User: An aspartate at the edge of a short helix marks this site on a DUF4242 domain-containing protein from Pseudomonadota, and a nanobody is designed against it.

Target: MAIYRITRFTSSDMDKAMAKAEEAREEVSAVGAELIDLAADADGNGVVVAKYPDAATMEAATATAQKVFGQLVAEGLMDGDSISIWTGEVGVSM

Starting nanobody: EVQLVESGGGLVQAGGSLGLSCSASGLTFGNYGFGWYRQAPGKQREFVARIPPFGITKYADTVKGRFTISRDNAKNTVYLQMNSLKPEDTAVYYCSSRDGNRVDYWGQGTLVTVSS

A model of the two together, with the target as the first chain:
């Protein structure tokens, strides 16, 4: 079953957060996700939408996700307390 | 039905150590942050420590360097290691789950008494 991991967060400097996330592109692209997008609004709210082919692939990607998000938090580019994670299996695909 | 169950409270002498555990069920543990709060008799509940789903722990100034929060996602358990305990640490300690900045659920608490 395909599965999503959706991570919401806030940042006081979203432009730098996106730039720092871009530096991890090659490492992140190797985790086997079908899709990884970071989207943001004008109010400092962001979301990372990741789709995986199965739960095992998503679980294998967790260490990379923890490393990348941890770096953003440590640099003050992401508010660690704001991080909200939702996971859900795809039940219907249109 | 989310349940958070604290354990490990008890009586300990000043300068001593005590480890608390919080067992969580009814939620996808890895998606949540967790926190410890405490309430002494006649006082407001106060923040002690929190651990987000990714990485960086935070502590109240009054416990920095003495207390350590940790989590074991495989066991669905959050820990609070308390060292160099003082009588002022006497309180009921509560585990909480966090979804972002929002505290969602509370445990029933475990009593820690630090004698001088």
């Amino acid at each position: 079953m395909a599965i999503y991991r959706i991570t919401r967060f806030t940042s006081s400097d979203m432009d730098k957060a996106m730039a720092k996330a871009e530096e991890a592109r090659e490492e992140v692209s190797a985790v086997g996700a079908e899709l990884i997008d970071l989207a943001a609004d004008a109010d400092g709210n962001g979301v990372v939408v990741a789709k995986y082919p199965d739960a095992a692939t998503m679980e294998a990607a967790t260490a990379t996700a923890q490393k990348v998000f941890g770096q953003l938090v440590a640099e003050g580019l992401m508010d660690g307390d704001s991080i909200s994670i939702w996971t859900g299996e795809v039940g219907v695909s249109m | 039905e989310v349940q958070l169950v604290e354990s490990g409270g008890g009586l300990v002498q000043a300068g001593g150590s005590l480890g608390l555990s919080c067992s969580a069920s009814g939620l996808t543990f890895g998606n949540y942050g967790f926190g410890w709060y405490r309430q002494a008799p006649g006082k407001q509940r106060e923040f002690v420590a929190r651990i987000p789903p990714f990485g960086i722990t935070k502590y109240a100034d009054t416990v920095k360097g003495r207390f350590t929060i940790s989590r074991d996602n495989a066991k669905n358990t959050v820990y609070l290691q308390m060292n160099s305990l003082k009588p002022e640490d006497t309180a009921v300690y509560y585990c909480s789950s966090r979804d972002g900045n929002r505290v969602d659920y509370w445990g029933q608490g475990t009593l820690v008494t630090v004698s001088s």

How do they meet?

Model: That aspartate, target D81, forms salt bridges with binder R50 and K58. CDR2 covers a hydrophobic patch including target F69, V73, I83 and I85, while CDR3 hydrogen-bonds to the target backbone. Numbering is sequential along each chain, not an antibody scheme. All structures and effects here are computed, not measured. Each trial mutates the incumbent, the best nanobody so far.

User: What does I56F+G100D do?

Model: Predicted affinity falls sharply. In the starting design, I56 rests on target V73 and A74, and G100 makes a backbone hydrogen bond with target I83. The variant has no reliable pose, and this trial cannot separate the two mutations.

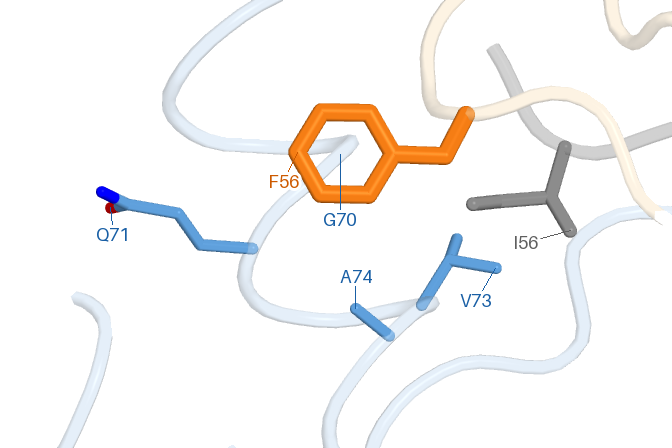
I56F near target G70, V73 and A74, with the old side chain gray, the new one orange and target residues blue. Here and below, any dashes link polar atoms that lie close in one sampled model; the discussion ignores those that don't recur across predictions.

User: And N31W+N101R?

Model: The pair is predicted to bind more weakly. N31 touches target I85 and hydrogen-bonds to T87, while N101 bonds to the backbone of target D81. Both replacements are bulkier, but their placement is too uncertain to show a clash.

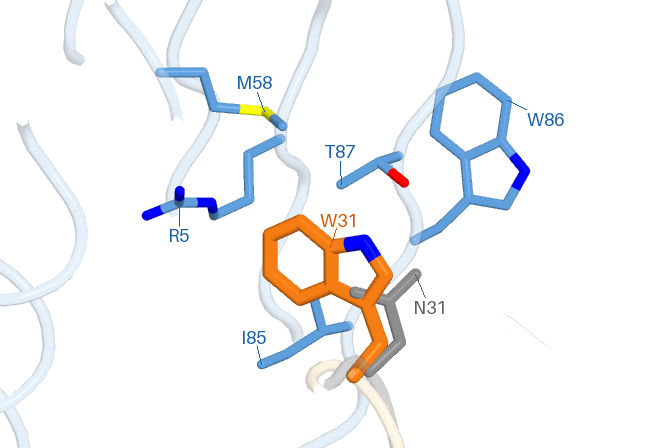
N31W, laid onto the earlier pose, near target I85, W86 and T87.

User: What about G100D alone?

Model: Predicted affinity drops steeply, with no dependable pose. Glycine probably lets CDR3 come close enough to bond with the backbone of target I83, whereas aspartate adds bulk and a negative charge near target D81. This mutation could account for the earlier loss with I56F.

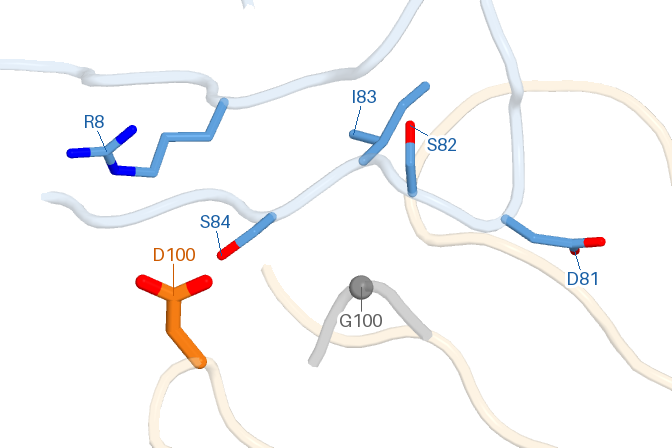
G100D, laid onto the earlier pose, near target D81, S82 and I83.

User: How does F54I+D99E+N101I fare?

Model: It is predicted to bind more weakly. The F54 ring lies against target Q66, F69, I83 and I85, and D99 hydrogen-bonds to target S84. Isoleucine may fill the ring's space poorly, but three changes and an unsettled pose leave the cause open.

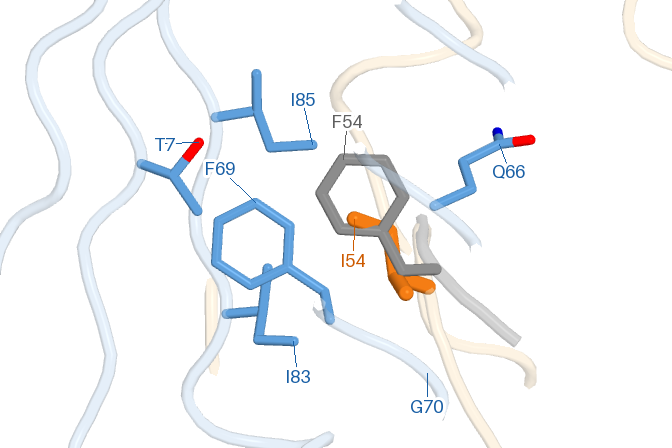
F54I near target Q66, F69, I83 and I85.

User: What happens with N31V+R98Y+N101K?

Model: Predicted affinity falls a long way. Valine cannot keep N31's side-chain hydrogen bonding, and tyrosine removes a positive charge that sits at the fringe of target D81. With no trustworthy pose, neither these nor the lysine can be singled out.

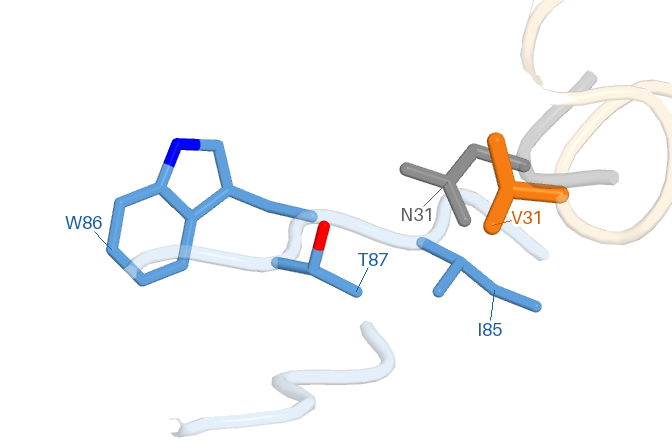
N31V beside target I85, W86 and T87.

User: And N31D+R50I?

Model: This variant is predicted to bind far more weakly, and its placement is unclear. Isoleucine cannot reproduce R50's salt bridge to target D81, and aspartate puts a charge beside hydrophobic target I85. Either could contribute.

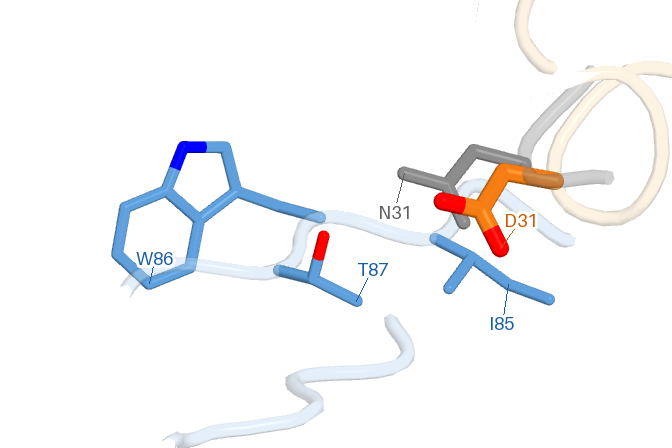
N31D beside target I85, W86 and T87.

User: What comes of P52A+N101Y?

Model: Predicted affinity rises, making this the incumbent. Y101 keeps the backbone bond to target D81, lies against D79, D81 and S82, and adds hydrogen bonds to T10 and D79. A ring with a hydroxyl plausibly suits this polar surface. A52, like the proline, only grazes target G80, yet F54 now reaches target A65 and I56 reaches target G70, so either mutation may be helping.

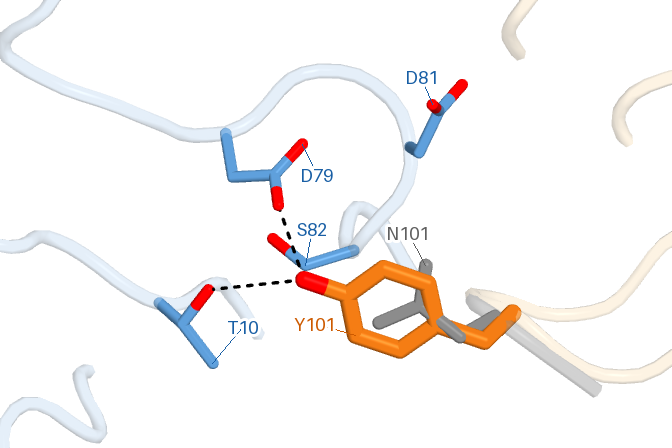
N101Y among target T10, D79, D81 and S82.

User: What does G55D do?

Model: It is predicted to bind much more tightly and becomes the incumbent. The glycine has no consistent target contact, and the aspartate merely brushes target Q66. The contacts do not explain so large a gain; steadying the CDR2 turn is one possibility.

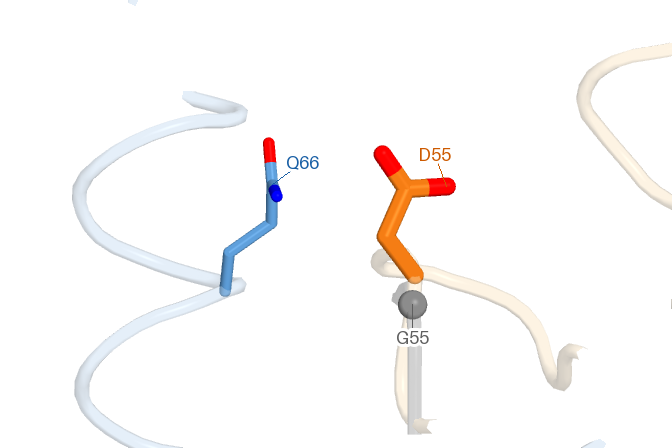
G55D near target Q66.

User: And R98S?

Model: Predicted affinity falls heavily. In the incumbent, R98 forms a salt bridge with target D81, while serine makes no lasting contact. Three other hydrogen bonds go too: D99 to target S84, G100 to target I83 and Y101 to target T10. Y101 instead picks up target R8. The arginine therefore seems to hold CDR3 in position as well as pairing charges.

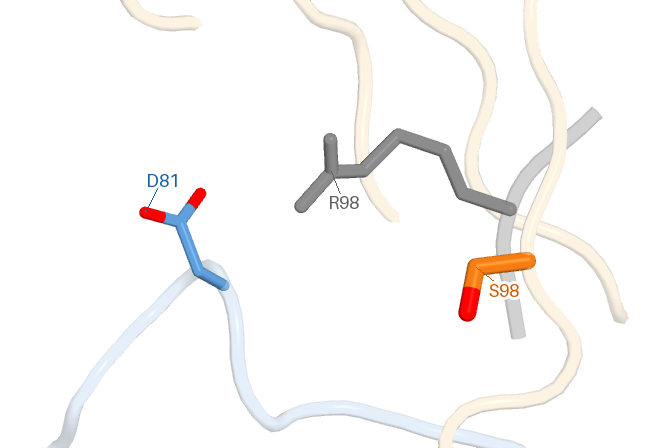
R98S near target D81.

User: How about R50S+Y101L?

Model: The pair is predicted to bind much more weakly. S50 offers target D81 a hydrogen bond in place of a salt bridge. L101 keeps the backbone bond and still touches target D81 and S82, but loses the hydrogen bonds to T10 and D79. Both losses probably matter, in unknown shares.

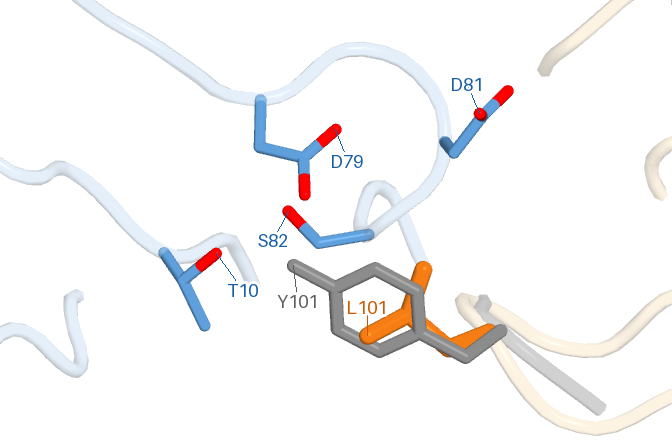
Y101L among target T10, D79, D81 and S82.

User: What is the effect of G30S+D99Y+R102K?

Model: Predicted affinity rises, and all three mutations pass into the incumbent. Y99 trades the aspartate's hydrogen bond to target S84 for one to the backbone of I85, and lies across both residues. Position 30 still only skims target I85, and position 102 stays clear of the target. The tyrosine's broader coverage of the strand is the likeliest reason, though it is not isolated.

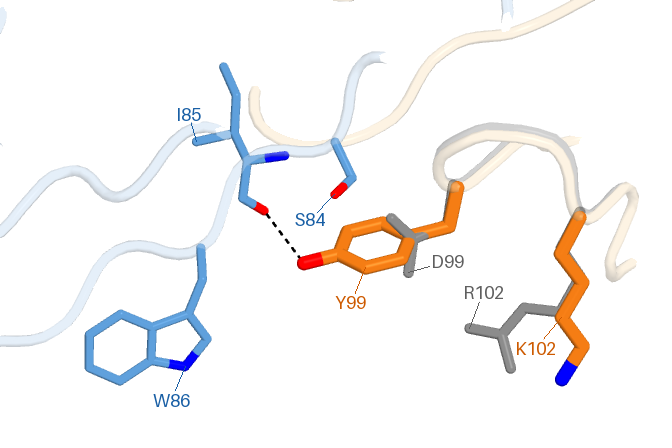
D99Y and R102K, with target S84, I85 and W86.

User: And F54W+D55E+I56R?

Model: Predicted affinity plunges, and no convincing pose remains. In the incumbent, F54 nestles among target R5, T62, A65, Q66, F69 and I85, and I56 covers target F69, G70 and V73. Tryptophan may be too large and arginine too polar for these sites, while glutamate might lose whatever D55 provides.

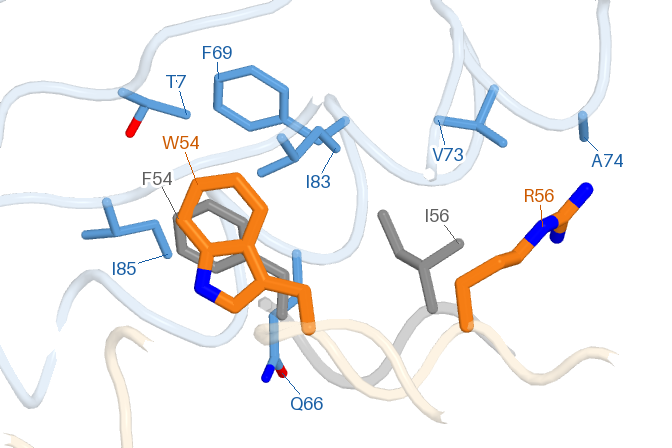
F54W and I56R near target Q66, F69, V73 and I85.

User: What does A52V+I56V+R98Y give?

Model: It is predicted to bind far more weakly. V52 only glances off target G80 and D81. The shorter V56 keeps target V73 but loses F69 and G70, and F54 slips off target T62. Y98 gives up the salt bridge to target D81, which, judging by R98S, could explain much of the drop.

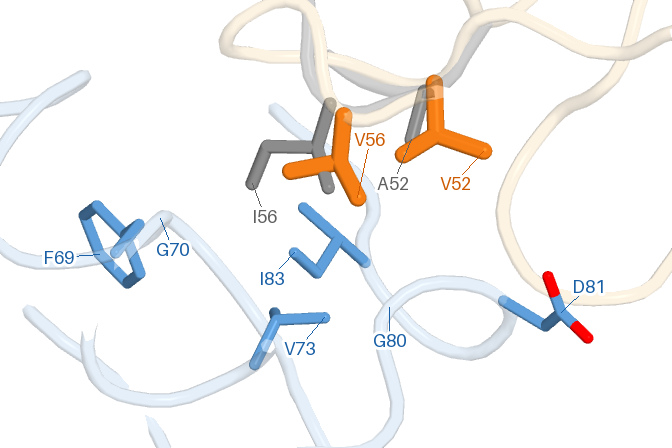
I56V and A52V near target F69, G70, V73, G80 and D81.

User: What about S30D?

Model: Predicted affinity is essentially unchanged, so the incumbent keeps S30. Both residues make only marginal contact with target I85, which suggests that this position lies at the rim of the interface.

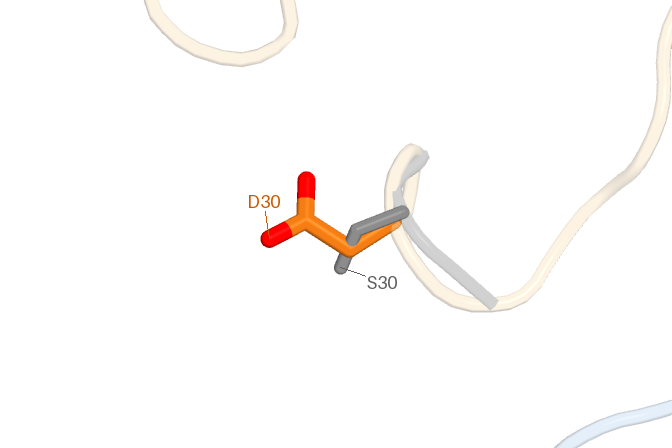
S30D, with no target residue close enough to be drawn.

User: How does P53Y+F54W+Y101H do?

Model: Predicted affinity falls steeply. P53 sits on target I83 and I85 next to F54, so enlarging both may overcrowd the patch. Histidine is also shorter than the tyrosine that reaches target T10 and D79. The pose is too doubtful to tell these ideas apart.

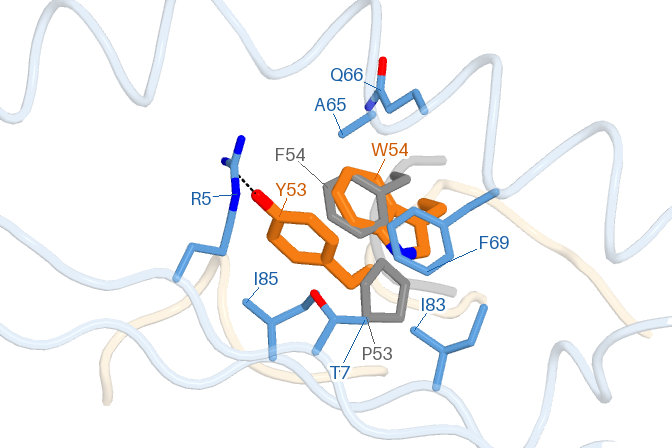
F54W and P53Y near target F69, I83 and I85.

User: And Y99R+Y101R?

Model: This pair is predicted to bind more weakly. R101 keeps the bonds to target T10 and D81 and even forms a salt bridge with D79. However, R99 scarcely reaches target S84 and loses I85, and G100's backbone bond to target I83 disappears. The new charge pair apparently does not make up for the poorer fit along the strand.

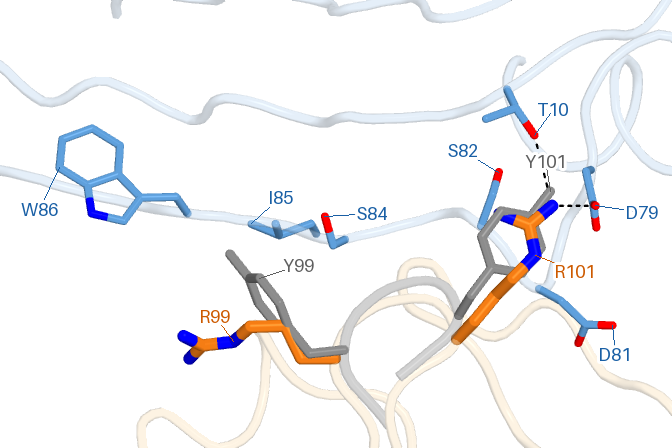
Y101R and Y99R near target T10, D79, D81, S84 and I85.

User: Which design comes out best, and what does this target want?

Model: The best carries G30S+P52A+G55D+D99Y+Y101 from N101Y, along with R102K. It has a confidently modelled interface and is predicted to bind far more tightly than the start.

Final nanobody: EVQLVESGGGLVQAGGSLGLSCSASGLTFSNYGFGWYRQAPGKQREFVARIAPFDITKYADTVKGRFTISRDNAKNTVYLQMNSLKPEDTAVYYCSSRYGYKVDYWGQGTLVTVSS

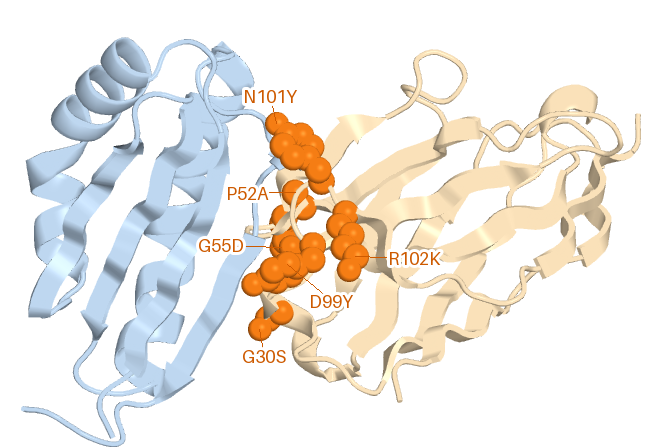
The final complex, with the target pale blue, the binder pale orange and side chains that differ from the start as orange spheres.

The predictions favor positive charges around target D81, supplied by binder R50, K58 and R98, with the clearest evidence for R98. They favor glycine at 100, against the backbone of target I83, flanked by tyrosines that offer both surface and hydrogen bonds: Y99 for target S84 and I85, and Y101 for target T10 and D79.

On the hydrophobic patch, they favor nonpolar residues the size of P53, F54 and I56, with N31 bonding to target T87 nearby. Aspartate at 55 is strongly favored despite its slight contact, while position 30 accepts serine or aspartate.

They argue against aspartate at 100 and against losing the arginine at 98. Removing R50, enlarging 53 or 54, or replacing the tyrosines also looks unfavorable, though that evidence comes only from combined mutations.